Engineer: The target is a heavy metal-associated domain-containing protein from Microbacteriaceae.

Target sequence: MTTWTGPVNGLTCNGCVTTVTETLIGLDGVDSVDVDLAPGKTSTVTAHGTRELSDAEVGASLSAVGAFSIAH

Starting antibody Fv, with the heavy chain (HC) and light chain (LC) each numbered sequentially: VH: QVQLVQSGAEVKKPGASVKVSCKASGYTFTDYFMNWVRQAPGQGLEWMGEITPEHGETYYDEKFQGRVTMTRDTSISTAYMELSRLRSDDTAVYYCARLVYQGKPKDDYWGQGTTVTVSS VL: DIQMTQSPSFLSASVGDRVTITCRASQSSSYFFAWYQQKPEKAPKRLIYKASYLDSGVPSRFSGSGSGTEFTLTISSLQPEDFATYYCQQLHGSTYTFGQGTKLEIK

Predicted starting complex, target first:
């Protein structure tokens, strides 16, 4: 089931996408991640698993590994 | 329908440079990465680098660092790859490609290829 | 440095045969693993993405599997139009890497 989905800024290269994917998969309760990529714009990121994540947890995890943020 | 149309074949001498163009149509050019891949005669595929057309940022394979320059002109939806200080083992077909498989089911699109021959 | 090695490098088979091509990678993730088909004098065409998902328009006789360091492409009943060179590919970080290729000829 979906554990989180939201708009994410900062996916400007393939390394950014792989970093975001690996970061979110590393969170407890996350089994998979899909990215609907819009390079240099706002991309939609969806995490699937068994635990609901908050925007706060996702935002903190992403900002710790790069210039990524949840778009508002 | 998505199309990537590349410039025509080139014959060059060692030490020269070549610039290949790739004109995109059928999609929003700035929404996808653009990649360059080459293939020497009888050999496999070799990734050269990518450009993010929205901002012009580039990432090159280590093998080509210092010799390759990738650029774009968003007003005409065109990407460019320039390879300098050519040598005979740069003889290859050069492809531009929109490579997308980051969890999306969207297809790759490849240009028709540009043959570059480097000979003395 | 990611190393990708395909086996076999060359394969000859008959129409109707089941064919398997193997790719080993020193590091890999199924999320970023793909299989490509290339016919002579044509650009490559992606068949499989995320290790096991068929691209649109790809016949169901093609399938992909594997995880970790070993991945396979299977053609369950070989057809005449399947003669081509096949490449595995992955994206690791910002770098795309292709295997050396497997040339499939039809007897």

Analyst: All structures and binding outcomes here are predictions from modelled complexes, not measurements.

Engineer: LC Phe32 rests against target Thr18 and Thr21. How does predicted binding shift, if at all, with LC F32L?

Analyst: It shifts downward, so the starting design remains the parent, the design we build on. The variant has no reliable pose, so I can only suggest that leucine covers this helix less well.

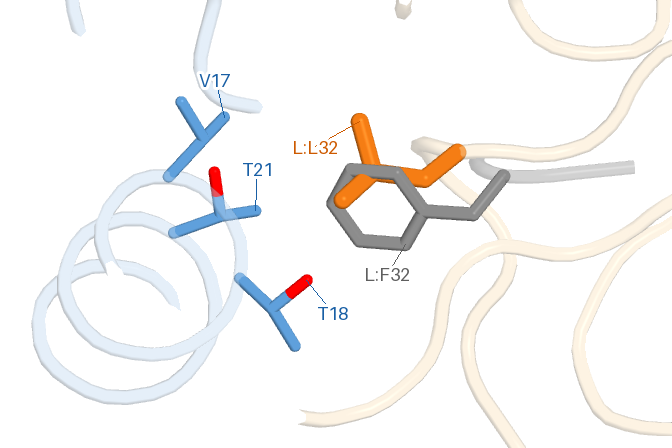
LC F32L beside target Val17, Thr18 and Thr21, with the old side chain gray, the new one orange and target residues blue. Each close-up shows one of several predicted models, with close polar atoms joined by dashes; a bond that most other predictions lack is treated as absent in the text.

Engineer: HC Phe33 contacts target Thr12, Cys13, Asn14, Leu37 and Pro39. LC Tyr31 touches target Thr21, Ile25 and Ser32 and hydrogen-bonds to the backbone of Asp31 and Val33. What do HC F33V and LC Y31R do together?

Analyst: Nothing notable; predicted binding holds steady and the parent stays. Valine keeps only target Pro39, and arginine only Ile25. The contacts don't explain why these losses cost so little.

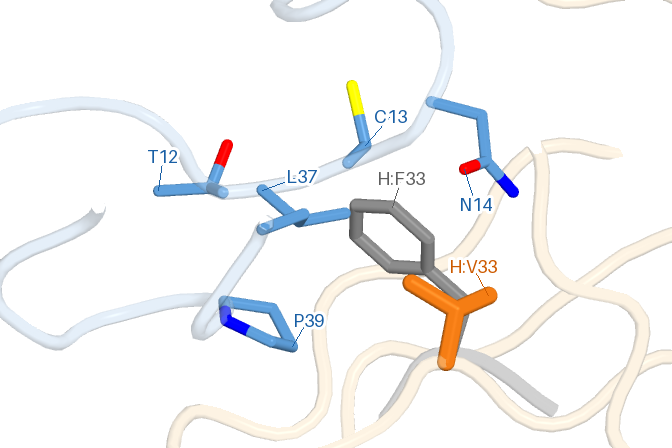
HC F33V among target Thr12, Cys13, Asn14, Leu37 and Pro39.

Engineer: HC Gln102 grazes target Val35, and LC His92 has no lasting contact. Is HC Q102N with LC H92Y predicted to improve on the parent?

Analyst: No, it is roughly equal, and neither is kept. Asparagine settles against target Val35 while tyrosine stays unengaged, probably too small a change to matter.

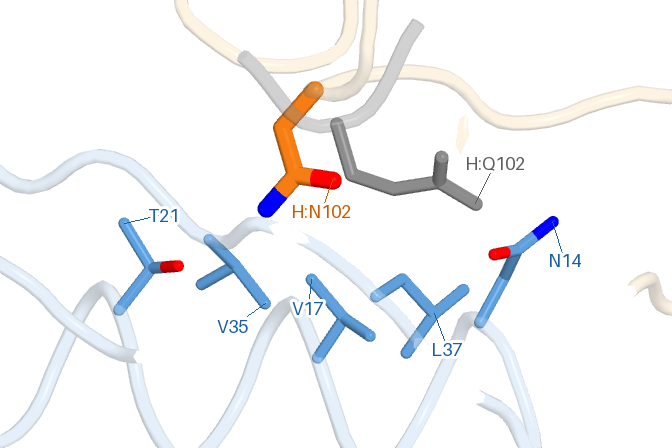
HC Q102N near target Asn14, Val17, Thr21, Val35 and Leu37.

Engineer: Back to HC Phe33, over target Thr12, Cys13, Asn14, Leu37 and Pro39. Does HC F33L reduce predicted binding?

Analyst: No, it increases it, and this becomes the parent. Leucine keeps all those contacts except Thr12. HC Thr52 also reaches target Pro39, and HC Lys106 forms a salt bridge with target Asp36. A smaller hydrophobic side chain may let the target's loops sit more comfortably.

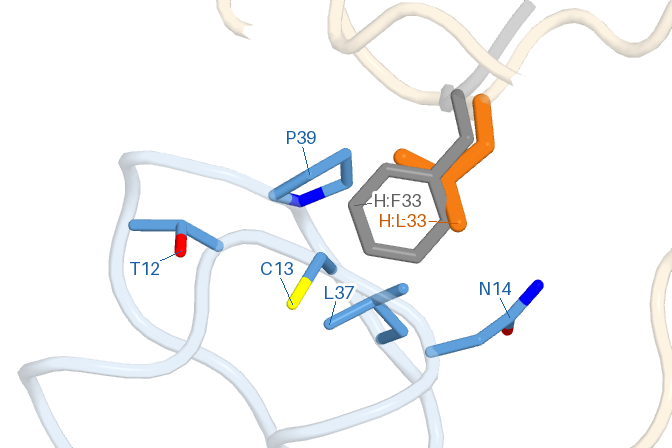
HC F33L among target Thr12, Cys13, Asn14, Leu37 and Pro39.

Engineer: In this parent, LC Phe32 still lies on target Thr18 and Thr21. How does binding shift with LC F32L now?

Analyst: The prediction shifts downward, so phenylalanine stays. Leucine holds target Thr18 but loses Thr21, suggesting that it takes the ring's reach to span adjacent turns of the helix.

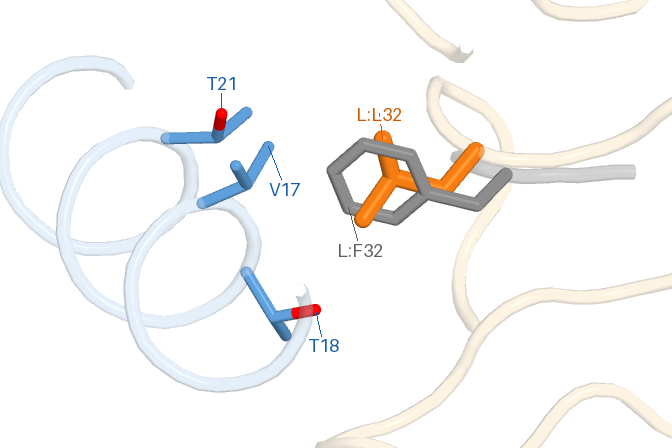
LC F32L beside target Val17, Thr18 and Thr21.

Engineer: HC His55 brushes target Thr12 and Gly40. LC Tyr31 now touches target Thr21 and Ile25 and hydrogen-bonds to the Val33 backbone. What does HC H55T with LC Y31F do?

Analyst: It strengthens predicted binding, and both mutations enter the parent. Threonine just grazes target Gly40, while phenylalanine lies against Ile25 and Ser32. The backbone hydrogen bond and the HC Lys106 salt bridge disappear. A less polar ring may suit target Ile25, but this round can't separate the mutations.

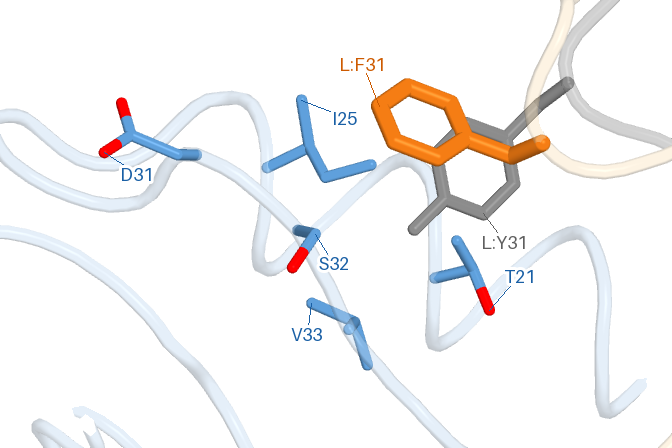
LC Y31F near target Thr21, Ile25, Asp31, Ser32 and Val33.

Engineer: HC Lys104 makes no persistent contact, and LC Phe32 covers target Thr18 and Thr21. Is HC K104T with LC F32L predicted to be an improvement?

Analyst: No, a step backward, and both are dropped. Threonine gains a hydrogen bond to target Asp36, but leucine scarcely reaches Thr18. Lost helix packing is the likely cause, given how LC F32L fares alone.

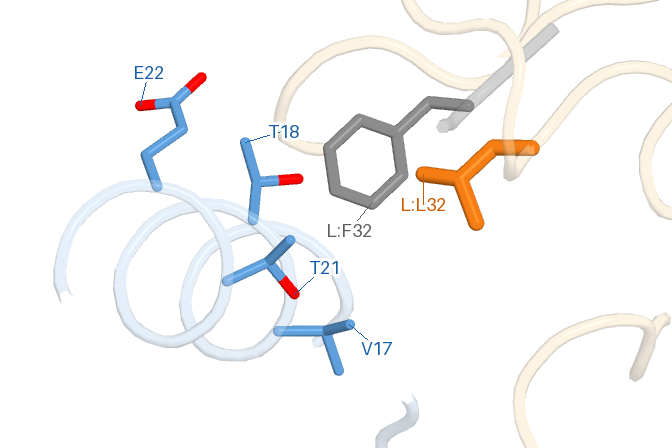
LC F32L beside target Val17, Thr18, Thr21 and Glu22.

Engineer: HC Gln102 now leans on target Asp36, and the backbone of LC Gly93 hydrogen-bonds to target Thr18. Does HC Q102M with LC G93T reduce binding?

Analyst: Yes, it is predicted to, so the parent stands. Methionine contacts target Val35 and Asp36. Threonine loses the hydrogen bond and only skims target Asn14, Gly15 and Thr18. Glycine may allow a backbone shape that branched threonine resists, though either mutation could be responsible.

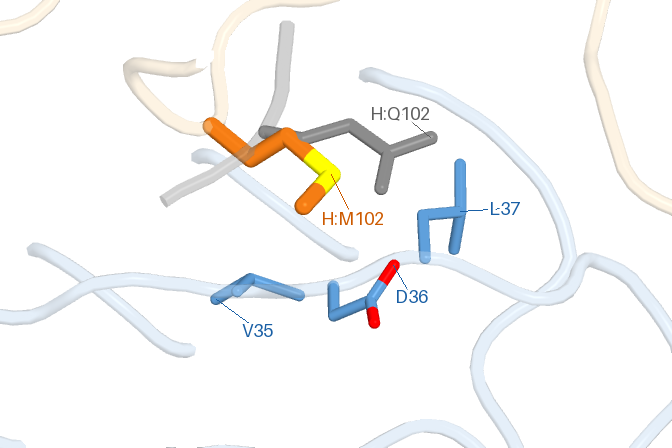
HC Q102M beside target Val35, Asp36 and Leu37.

Engineer: HC Thr55 only grazes target Gly40. Does binding shift at all with HC T55L?

Analyst: The prediction doesn't shift, and the parent is unchanged. Leucine fits against target Thr12 and Gly40, HC Gln102 hydrogen-bonds to target Thr21, and the HC Lys106 salt bridge returns. However, HC Glu57 loses its hydrogen bond to target Thr12, which may offset the gains.

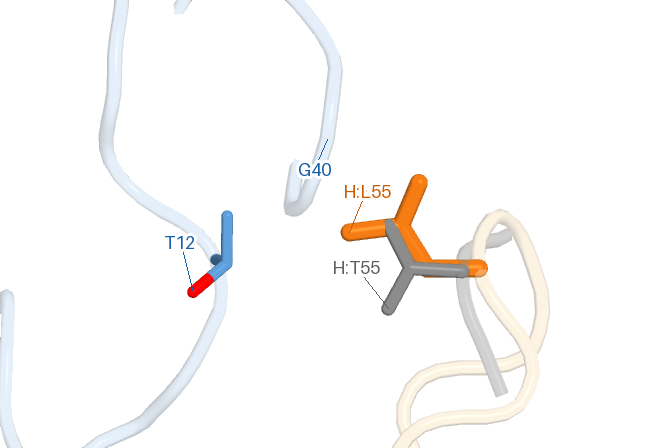
HC T55L beside target Thr12 and Gly40.

Engineer: HC Tyr101 makes glancing contact with target Val35, as HC Thr55 does with target Gly40. What does HC T55L with HC Y101V do?

Analyst: It strengthens predicted binding, and both are carried forward. Leucine again meets target Thr12 and Gly40, with the same exchange of hydrogen bonds, while valine brushes target Asn14. Since HC T55L alone is neutral, HC Y101V appears to make the difference, by itself or with the leucine. Removing a bulky, little-used ring may help the loop settle.

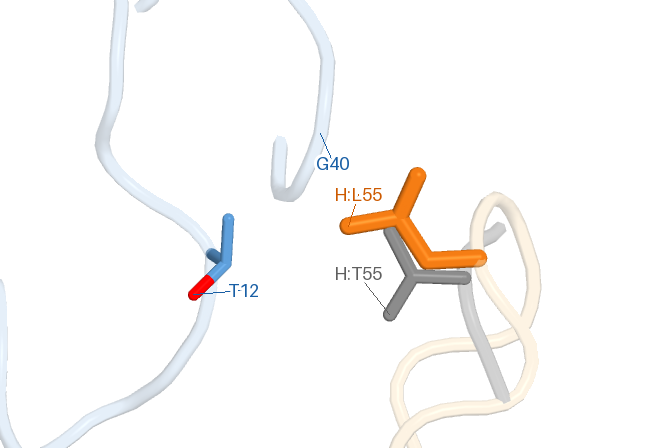
HC T55L next to target Thr12 and Gly40.

Engineer: HC Tyr32 lightly touches target Pro39, and HC Gly103 skims target Asp34 and Val35. Is HC Y32V with HC G103S predicted to beat the parent?

Analyst: No, it is a step backward, and neither is kept. Valine still grazes target Pro39, while serine presses on Asp34 and hydrogen-bonds to the Val35 backbone. These added contacts don't account for the decline.

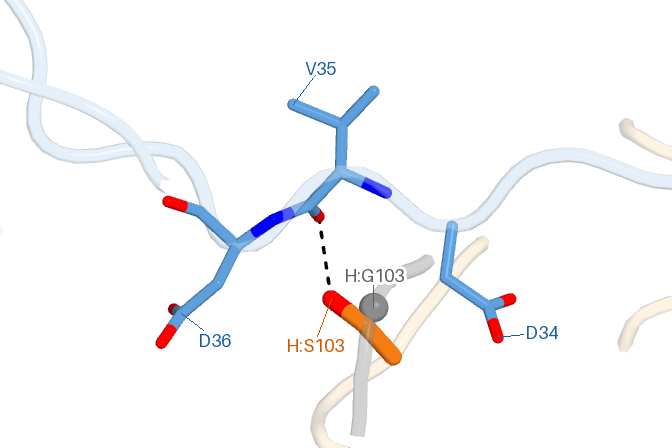
HC G103S beside target Asp34, Val35 and Asp36.

Engineer: HC Leu33 contacts target Cys13, Asn14, Leu37 and Pro39, while HC Thr58 has no stable contact. Does HC L33F with HC T58A reduce predicted binding?

Analyst: Yes, sharply, so the parent stays. Phenylalanine adds target Thr12 and Val17, but LC Tyr96 loses its hydrogen bond to target Asn14. The ring may crowd this site, consistent with the earlier preference for leucine, though HC T58A could contribute.

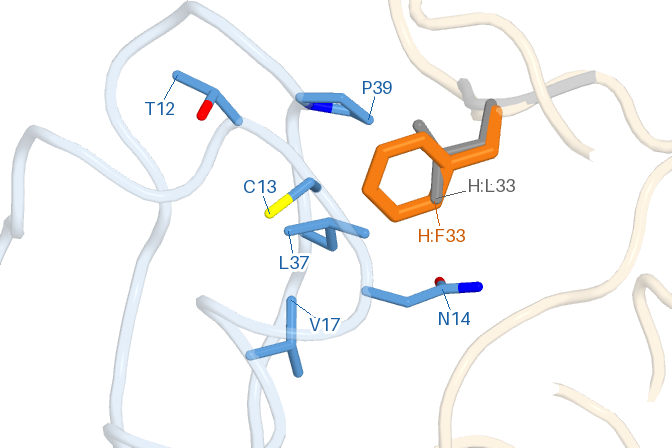
HC L33F among target Thr12, Cys13, Asn14, Val17, Leu37 and Pro39.

Engineer: HC Thr52 hydrogen-bonds to the backbone of target Thr12 and touches Pro39. LC Phe32 sits on target Thr18 and Thr21. How does binding shift with HC T52N and LC F32Y?

Analyst: It is predicted to shift downward, and both are dropped. Asparagine preserves the threonine's contacts. Tyrosine lies on target Val17 and Thr21, leaves Thr18, and hydrogen-bonds to Thr21, while HC Gln102 loses its own bond there. The hydroxyl may compete for that partner, but its effect isn't isolated.

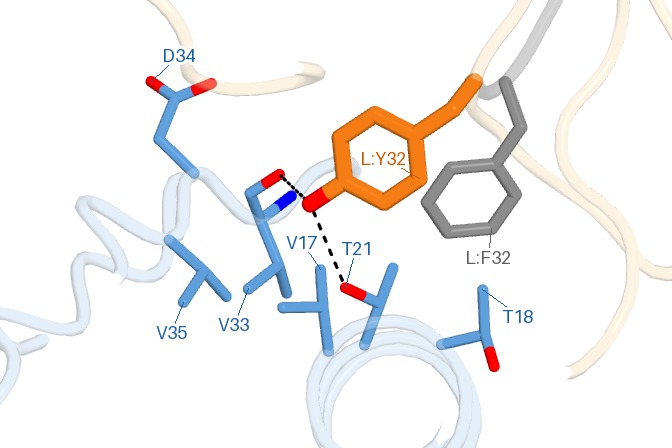
LC F32Y near target Val17, Thr18, Thr21 and Val33 through Val35.

Engineer: HC Glu50 hydrogen-bonds to the side chain and backbone of target Asn14, and LC Ser94 to the backbone of target Gly15. What does HC E50I with LC S94Y do?

Analyst: It greatly weakens predicted binding, and the parent stands. No dependable pose emerges, so the new contacts are unknown. Isoleucine's side chain can't make hydrogen bonds, and tyrosine may be too large for serine's place; either could be to blame.

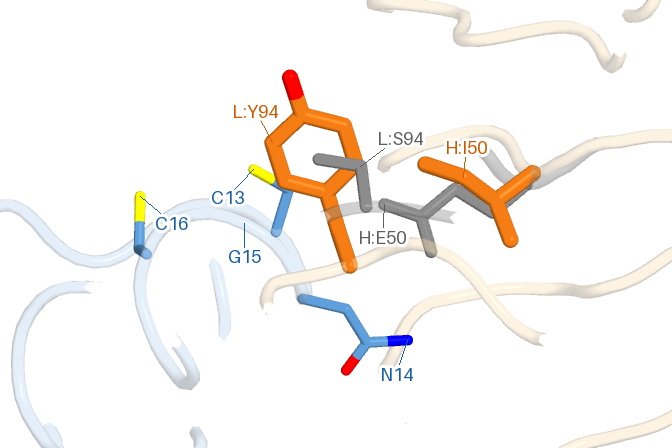
LC S94Y and HC E50I laid onto the parent's pose, near target Cys13, Asn14, Gly15 and Cys16.

Engineer: LC Ala51 has no regular target contact, and LC Phe32 spans target Thr18 and Thr21. Is LC F32L with LC A51R a predicted improvement?

Analyst: No, a step backward, so neither is adopted. Arginine finds no steady partner on the target, leucine keeps only target Thr18, and LC Leu91 loses its contact with that residue. Thinner coverage of the helix is again the likely reason.

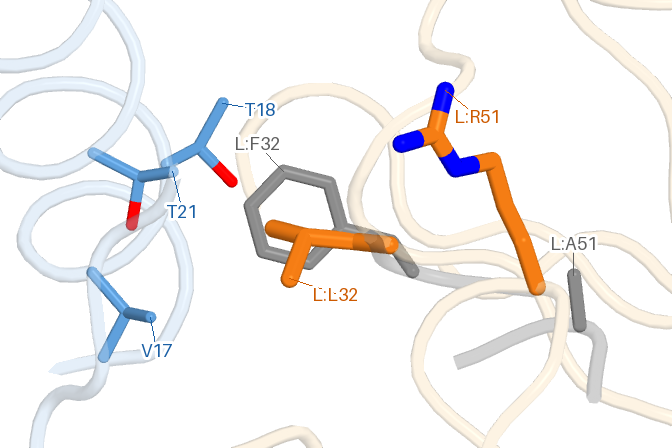
LC F32L and LC A51R with target Val17, Thr18 and Thr21.

Engineer: LC Leu91 nestles against target Asn14 and Thr18. Does LC L91K reduce predicted binding?

Analyst: Yes, by a wide margin, and leucine stays. Lysine touches target Asn14 and hydrogen-bonds to its backbone and side chain, as well as to Thr18. Those bonds probably don't repay the cost of taking a charged group out of water.

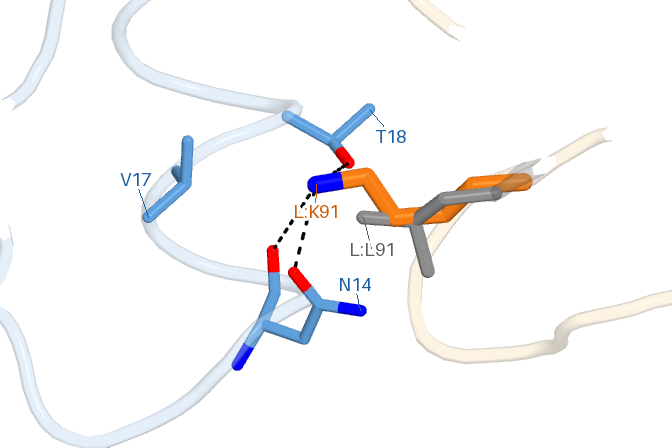
LC L91K beside target Asn14, Val17 and Thr18.

Engineer: HC Gln102 lies against target Val17 and hydrogen-bonds to Thr21, while LC Leu91 contacts target Asn14 and Thr18. How does binding shift with HC Q102V and LC L91G?

Analyst: The prediction shifts steeply downward, and neither is kept. Valine contacts target Asn14 and Val17 without the Thr21 bond, and glycine hardly reaches Asn14. LC Gly93 gains backbone hydrogen bonds to target Asn14 and Gly15, but HC Glu50 loses its bond to the Asn14 side chain and LC Ser94 its bond to Gly15. Removing leucine may leave a gap that rearranges the site, though both mutations could matter.

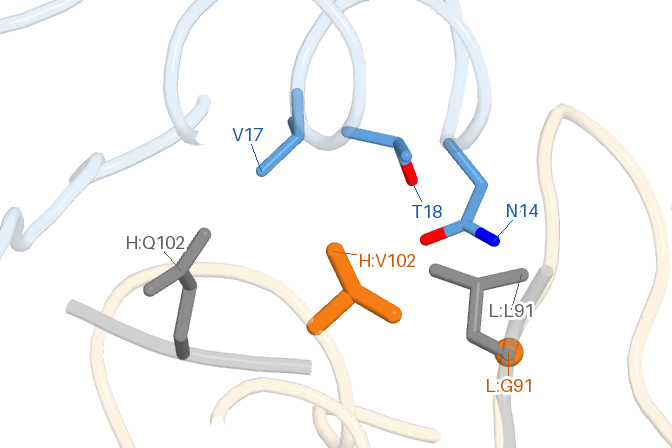
HC Q102V and LC L91G near target Asn14, Val17 and Thr18, with the parent laid onto the new pose.

Engineer: Which design comes out best overall?

Analyst: The one from round ten, which is predicted to bind far better than the start and differs from it by HC F33L, HC H55L, HC Y101V and LC Y31F.

Its sequence: VH: QVQLVQSGAEVKKPGASVKVSCKASGYTFTDYLMNWVRQAPGQGLEWMGEITPELGETYYDEKFQGRVTMTRDTSISTAYMELSRLRSDDTAVYYCARLVVQGKPKDDYWGQGTTVTVSS VL: DIQMTQSPSFLSASVGDRVTITCRASQSSSFFFAWYQQKPEKAPKRLIYKASYLDSGVPSRFSGSGSGTEFTLTISSLQPEDFATYYCQQLHGSTYTFGQGTKLEIK

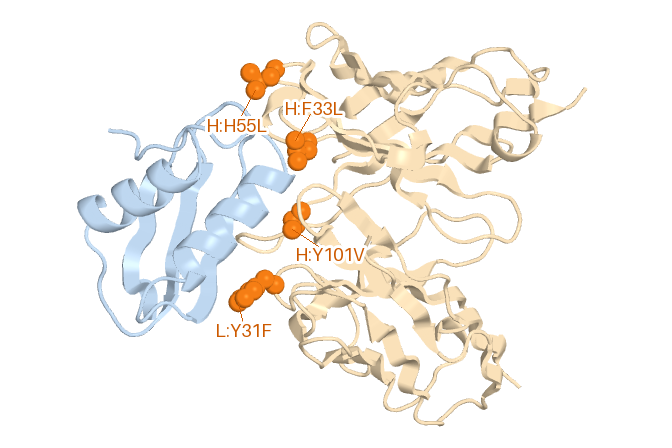
The whole final complex, with the target pale blue, the binder pale orange and side chains that differ from the start as orange spheres.

Engineer: What does this target want from a binder?

Analyst: In the final interface, which is modelled with confidence, polar groups surround target Asn14. The predictions favor keeping HC Glu50 and LC Tyr96 to hydrogen-bond with it. Nearby, HC Thr52 and LC Ser94 bond to the backbone of target Thr12 and Gly15, and the LC Gly93 backbone bonds to target Thr18.

They also favor hydrophobic side chains sized to their sites: HC Leu33 against target Cys13, Asn14, Leu37 and Pro39, LC Leu91 on target Asn14 and Thr18, and the ring of LC Phe32 across target Thr18 and Thr21. LC Phe31, HC Leu55 and the smaller HC Val101 show gains only as parts of paired mutations. HC Gln102 adds a hydrogen bond to target Thr21, and complementary charges pair HC Asp31, HC Lys106 and LC Lys50 with target Lys41, Asp36 and Asp34, respectively.

The predictions argue against leucine at LC 32, phenylalanine at HC 33 and lysine at LC 91. Less specifically, they disfavor the pairs that remove LC Leu91, LC Gly93, or HC Glu50 and LC Ser94. Extra contacts alone are a poor guide, since several variants gain them while their predicted binding falls.